# Mutating a minibinder against a Chlamydia protein

The target is the Type I restriction enzyme R protein N-terminal domain-containing protein from Chlamydia.

Target sequence: MSLLNLPSSQDSASEDSTSQSQIFDPIRNRELVSTPEEKVRQRLLSFLMHKLNYPKKLIIIEKELKTLFPLLMRKGTLIPKRRPDILIITPPTYTDAQGNTHNLGDPKPLLLIECKALAVNQNALKQLLSYNYSIGATCIAMAGKHSQVSALFNPKTQTLDFYPGLPEYSQLLNYFISLNL

Starting binder: PKIPSNFSEEQRELLLLMLSAMGANEESDEFVHMVGDIPIYPVPSEEGLKVRVRFFKREEDREAYIRSQ

Folding the sequences together gives this model.
Amino acid sequence: MSLLNLPSSQDSASEDSTSQSQIFDPIRNRELVSTPEEKVRQRLLSFLMHKLNYPKKLIIIEKELKTLFPLLMRKGTLIPKRRPDILIITPPTYTDAQGNTHNLGDPKPLLLIECKALAVNQNALKQLLSYNYSIGATCIAMAGKHSQVSALFNPKTQTLDFYPGLPEYSQLLNYFISLNL
Amino acid sequence: PKIPSNFSEEQRELLLLMLSAMGANEESDEFVHMVGDIPIYPVPSEEGLKVRVRFFKREEDREAYIRSQ
């Protein structure tokens, strides 16, 4: 297409000079436009995988909740249409520190993270954090430039327990398993 | 004050944004307003900020409740 070769406002003295570079996304295996906001997400993904030990294959980026959890739709649960910035699901099996293997069944939302820099508007954020899907996620979190806040749902006390930072993978998965006992 | 000192300045901003998005405000940390049913489980408690959750079956009911406050 000859129009695709026409310079856009982004490839010269444009006011938006941050859109020229690329950043690799190892989860989706593609190059993305390297915005300041995407840089924050990619640093967070690296932190999740390398410091907090979340398995790469359990990390899902910007996929619609309806596509991921069709059984919830069949039970008449209202699921937000929004795509979480980062979603981590439960594995089918988990072997604990004692060597016992737990069968966890179908994928369930384990950790849902919204990146403040990527938020489109308050209503979309409100819908995602407040719906049944958020209650079903073991942990919900919001990430800033350098730090995060996480919330664990405690159904016994009917509270969200807010903590600085994010839980490590095995800690959160052990918590999830304790909820199902 | 409601936010423990172990939250950094950025973390306080994030926490306030989460609470606001969930239908709570800084002056009242007793309720976050969620839509859904509550499963009953035993859970551990740890040092942090505990905020009570008020559940509504429908988003319309949650919005109406918040507006009436």

All structures and binding effects described here are computed predictions, and none has been measured.

## Design 1: Gln11Tyr

Binder Gln11, in helix 1, rests against target Ser147, Val149 and Pro164 and hydrogen-bonds to the Gln148 backbone. All told, the Gln11Tyr variant is predicted to bind far more weakly than the starting design, which remains the running best. No reliable pose emerges, so the cause is uncertain, but a bulky ring may not fit where the slimmer amide does.

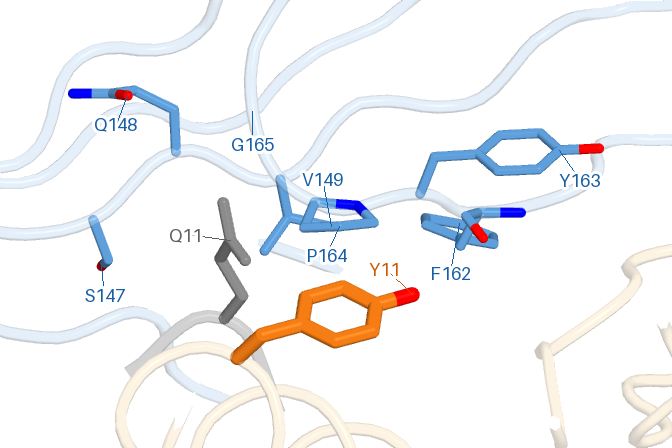
Gln11Tyr near target Ser147, Gln148, Val149 and Pro164, with the old side chain gray, the new one orange and target residues blue. Only one of the repeated predictions is pictured each time, with dashes for its possible hydrogen bonds; only those that persist from model to model count as bonds in the text.

## Design 2: Val53Leu

Binder Val53, in strand 3, lies against target Leu160. On this prediction, Val53Leu would leave binding about the same, and it is not kept. The pose shifts and binder Lys50 reaches target Thr159, while leucine still meets Leu160, apparently replacing one hydrophobic contact with its equivalent.

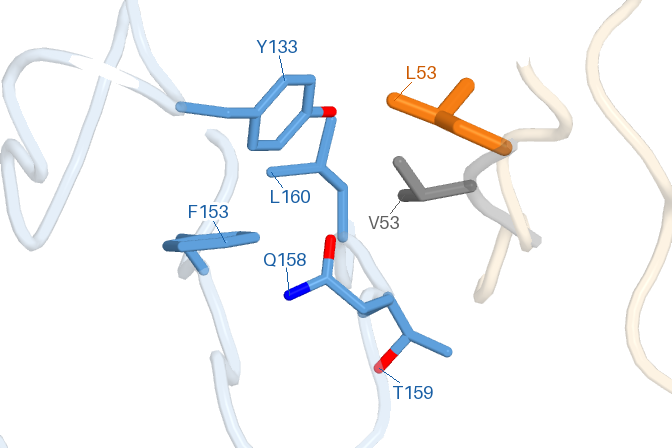
Val53Leu beside target Phe153, Thr159 and Leu160.

## Design 3: Glu47Gly

Glu47, in a binder loop, only grazes target Tyr163. Flagging Glu47Gly: probably indistinguishable from the running best in predicted binding, and set aside. In a shifted pose, glycine brushes target Phe162, Tyr163 and Pro164, and binder Ser20 hydrogen-bonds to target Gln122. The glutamate seems to contribute little.

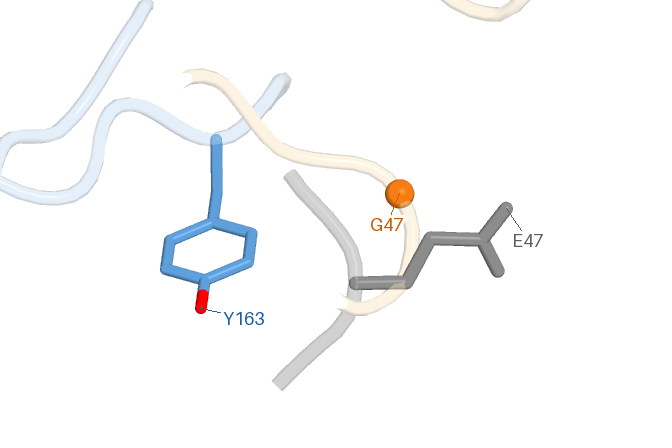
Glu47Gly near target Tyr163.

## Design 4: Val53Ile

Isoleucine adds a carbon to binder Val53, the neighbor of target Leu160. All told, the Val53Ile variant is expected to bind about as well as the running best, so valine stays. Isoleucine retains the Leu160 contact and adds a backbone hydrogen bond with target Gln158. Both residues are beta-branched and suit strands, which may make them interchangeable.

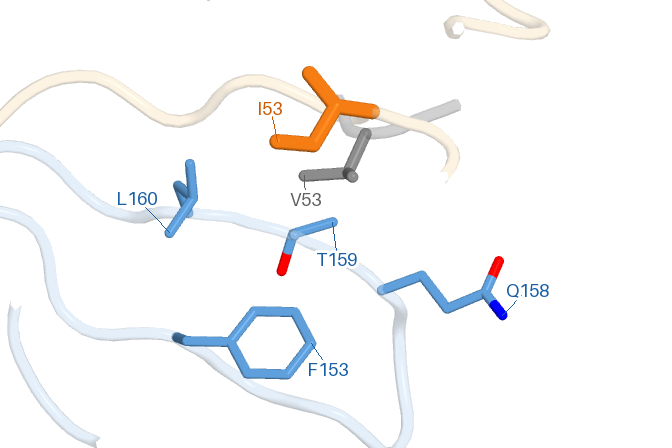
Val53Ile with target Gln158, Thr159 and Leu160.

## Design 5: Ala21Gln

Binder Ala21, in helix 1, touches target Leu125. On this prediction, Ala21Gln would make little difference to binding, and it is dropped. Glutamine meets the same leucine and finds no new partner, suggesting room for a longer side chain but no reward for it.

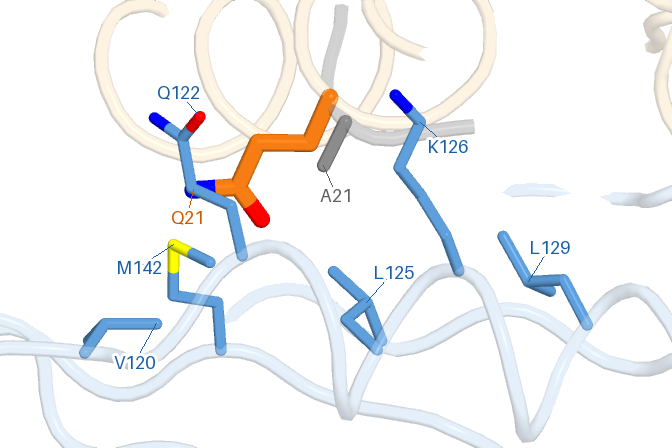
Ala21Gln near target Gln122, Leu125 and Lys126.

## Design 6: Glu10His

Binder Glu10, in helix 1, sits against target Gly144 and hydrogen-bonds to the backbone of Lys145, His146 and Ser147, plus the Ser147 side chain. Flagging Glu10His: predicted to be looser than the running best, and rejected. Histidine only skims Ser147, and as the pose shifts, binder Leu14 takes over from Gln11 against that serine. A carboxylate can accept several hydrogen bonds from this target loop at once, which an imidazole ring probably cannot match.

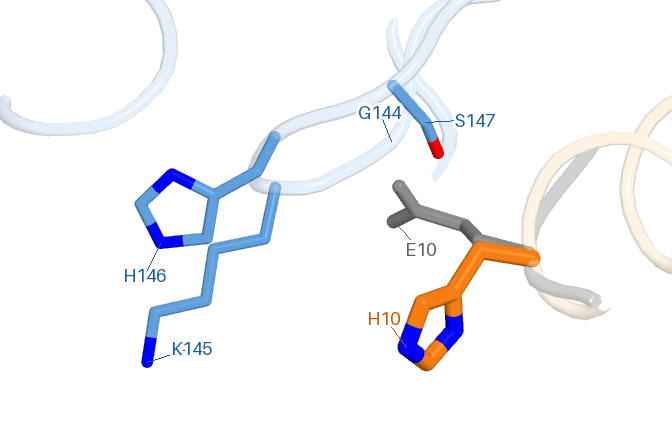
Glu10His beside target Gly144, Lys145, His146 and Ser147.

## Design 7: Val35Tyr

Binder Val35, in strand 1, has no consistent contact with the target. All told, the Val35Tyr variant binds much the same in the model and is not retained. Tyrosine reaches target Tyr131, and binder Glu10 gains packing against target Lys145, but these additions appear too minor to matter.

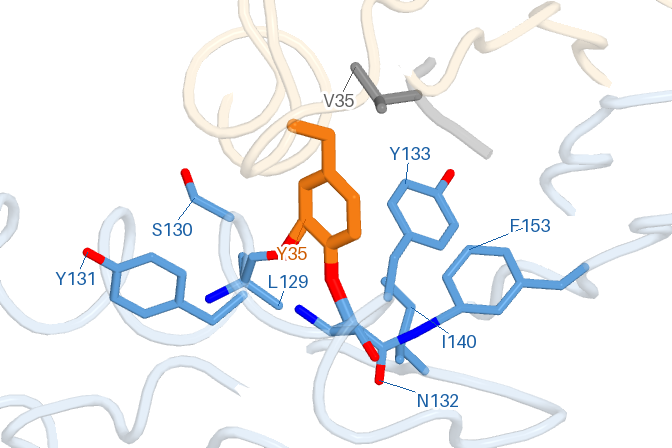
Val35Tyr near target Ser130, Tyr131 and Tyr133, with the old binder laid onto the new pose.

## Design 8: Arg62Met

Binder Arg62, in helix 2, has no lasting partner on the target. On this prediction, Arg62Met would leave binding essentially unchanged, so arginine stays. Methionine finds no partner either, as expected for a position outside the interface.

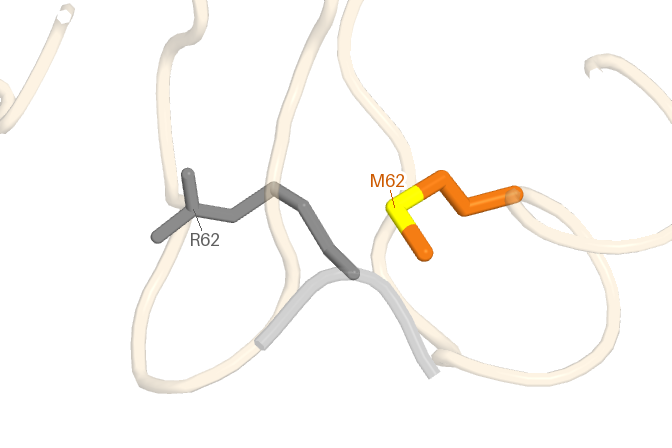
Arg62Met with the old binder overlaid on the new pose and no target residue close enough to draw.

## Design 9: Val53His

A polar ring replaces binder Val53, which leans on target Leu160. Flagging Val53His: modelled binding is about level with the running best, which stands. The pose shifts, with histidine contacting target Phe162 and pairing its backbone with that of Leu160. Backbone pairing needs no particular side chain, which may explain the tolerance.

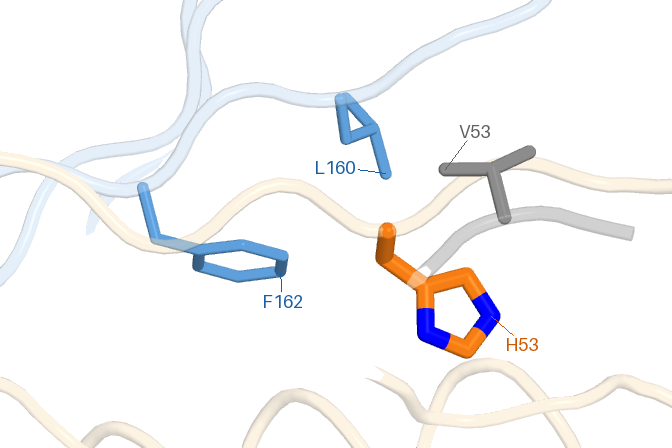
Val53His with target Leu160 and Phe162, the old binder superposed on the new pose.

## Design 10: Val53Thr

Threonine swaps a methyl for a hydroxyl on binder Val53, next to target Leu160. All told, the Val53Thr variant is predicted to bind about equally well and is not adopted. In a shifted pose, it touches target Thr159 and Leu160 and hydrogen-bonds to the Gln158 backbone through both backbone and side chain. The new bonds may merely repay the cost of shedding water.

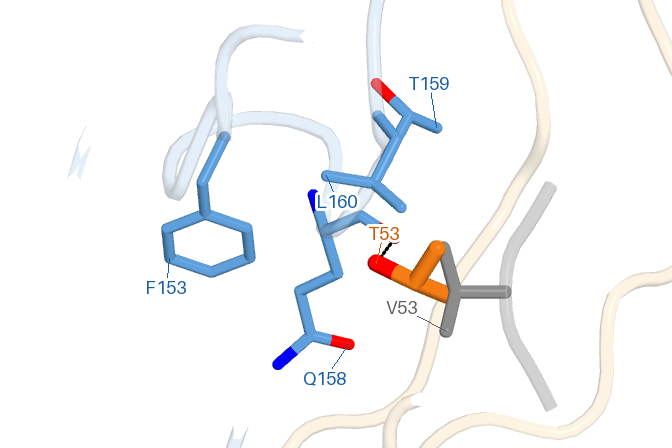
Val53Thr beside target Gln158, Thr159 and Leu160.

## Design 11: Met18Val

Binder Met18, in helix 1, nestles among target Ile140, Ala141, Met142, Val149 and Phe162. On this prediction, Met18Val would make binding far weaker, and it is discarded. Valine reaches only Phe162. The pose shifts, and binder Phe7 loses target Val149, Tyr163 and Pro164. New contacts from binder Leu14, Ala21 and Arg52 to target Tyr163, Gln122 and Asp161, respectively, do not compensate. Valine is probably too short to fill this hydrophobic pocket, and it also suits helices less well.

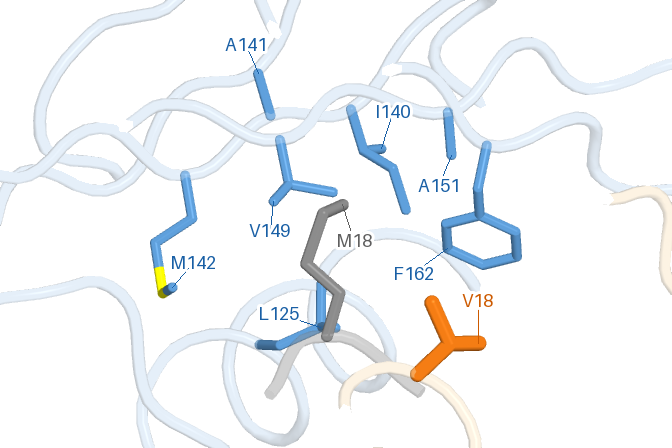
Met18Val among target Ile140, Ala141, Met142, Val149 and Phe162.

## Design 12: Gln11Ser

Serine shortens binder Gln11, which contacts target Ser147, Val149 and Pro164 and bonds to the Gln148 backbone. Flagging Gln11Ser: expected to be looser than the running best, so glutamine stays. Serine makes only glancing contact with target Ser147, Gln148 and Val149, although binder Ser8 gains a hydrogen bond to Ser147 and binder Glu10 settles against target Lys145 and Ser147. Together with the tyrosine result, this suggests that the site needs both glutamine's reach and its slim polar tip.

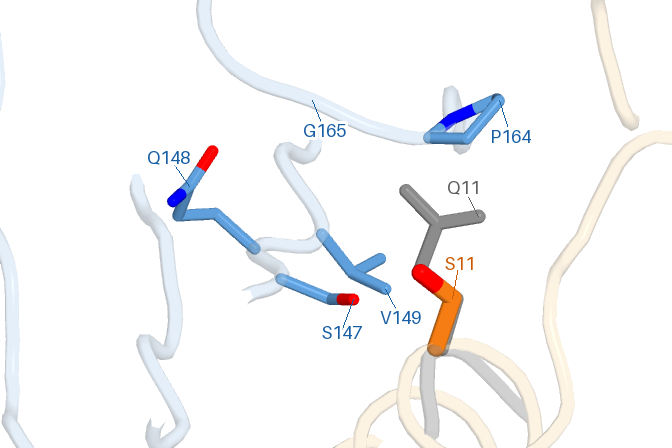
Gln11Ser near target Ser147, Gln148, Val149 and Pro164.

## Design 13: Lys50Phe

Lys50, in a binder loop, lies against target Asp161 and forms a salt bridge with it. All told, the Lys50Phe variant is predicted to bind more strongly and becomes the running best. Phenylalanine gives up the salt bridge but touches both Asp161 and target Tyr163, while binder Asn25 meets target Ser130. Nonpolar packing against the tyrosine plausibly outweighs a charge pair that competes with water.

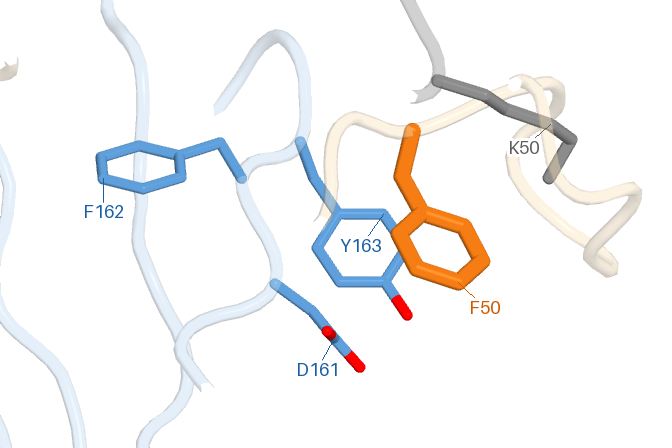
Lys50Phe with target Asp161, Phe162 and Tyr163, the old binder laid onto the new pose.

## Design 14: Pro42Ala

Binder Pro42, in strand 2, makes no sustained target contact. On this prediction, adding Pro42Ala to Lys50Phe would make binding far stronger, and the double mutant becomes the running best. Alanine has no steady target partner either. Elsewhere, binder Arg52 gains contact with target Asp161, while binder Met22, Ala24 and Asn25 lose target Leu160, Lys126 and Ser130, respectively. These contacts do not explain the gain. Proline restricts the backbone and lacks an amide hydrogen, so removing it may let the binder's sheet form more regularly.

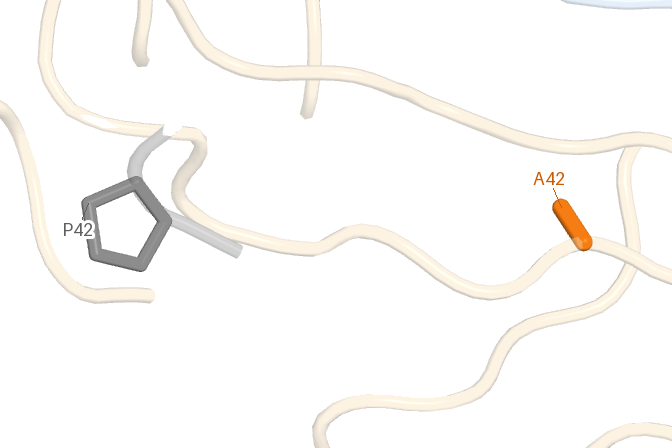
Pro42Ala with the old binder overlaid on the new pose and no target residue near enough to show.

## Design 15: Ala21Phe

In the running best, binder Ala21 touches target Leu125 and Lys126. Flagging Ala21Phe: computed binding is about the same, so alanine stays. The ring keeps both partners and adds target Gln122, Leu129 and Met142. As with glutamine, the site appears to accept extra bulk without benefiting from it.

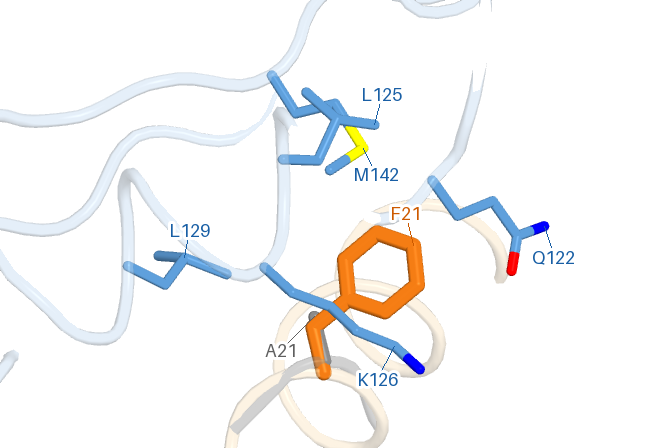
Ala21Phe among target Gln122, Leu125, Lys126, Leu129 and Met142.

## Design 16: Phe50Ile

Binder Phe50 extends from its loop onto target Asp161 and Tyr163. All told, the Phe50Ile variant is expected to bind much like the running best, which keeps phenylalanine. Isoleucine holds both partners, and binder Met22 regains target Leu160. The useful property at position 50 therefore seems to be hydrophobic bulk, with or without a ring.

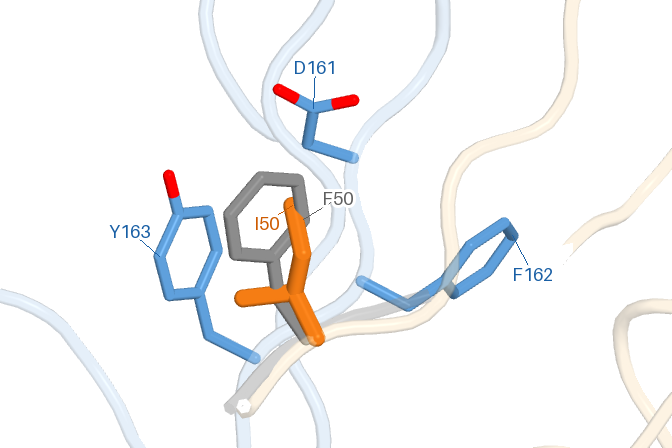
Phe50Ile beside target Asp161, Phe162 and Tyr163.

## Design 17: Met22Leu

Binder Met22, in helix 1, contacts target Leu129 and Phe162. On this prediction, Met22Leu would make no appreciable difference to binding, and it is not carried forward. Leucine preserves both contacts and adds target Leu160, suggesting that either nonpolar side chain covers this patch adequately.

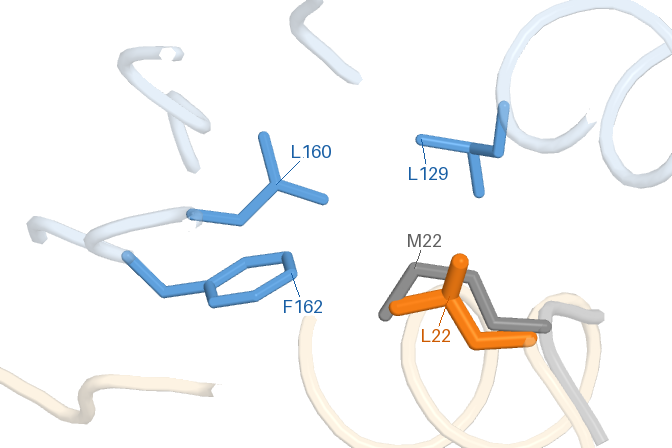
Met22Leu with target Leu129, Leu160 and Phe162.

## Overall best: Lys50Phe with Pro42Ala

The best design carries Lys50Phe and Pro42Ala. It is predicted to bind far more strongly than the starting binder, with a confidently modelled interface.

Final sequence: PKIPSNFSEEQRELLLLMLSAMGANEESDEFVHMVGDIPIYAVPSEEGLFVRVRFFKREEDREAYIRSQ

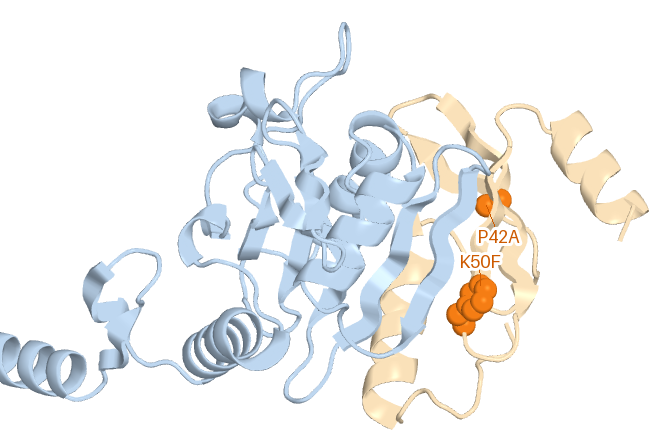
The final complex, with the target pale blue, the binder pale orange and the Pro42Ala and Lys50Phe side chains as orange spheres.

## What this target wants from a binder

The predictions favor a helix that lays nonpolar side chains across target Met142, Val149 and Phe162. Binder Met18 appears central and needs reach, since valine does far worse. Binder Leu14, Leu15, Leu17, Leu19 and the loop residue Phe7 extend this surface, though none is tested individually. Position 22 accepts methionine or leucine.

At the polar end of the helix, the predictions favor glutamate at binder position 10, bonding to the target's Lys145–Ser147 loop, and glutamine at 11, reaching the target's Gln148 backbone. Avoid histidine at 10, and tyrosine or serine at 11.

In the final model, binder Val51, Val53 and Phe55 pair their backbones with target Phe162, Leu160 and Gln158. Position 53 tolerates every side chain tried in the starting binder. Just before this strand, position 50 favors a hydrophobic residue against target Tyr163 over a salt-bridging lysine. Position 42 strongly favors alanine over proline, probably through the binder's own fold.

The mutations tried at binder positions 21, 35, 47 and 62 bring no predicted gain, even where they add contacts.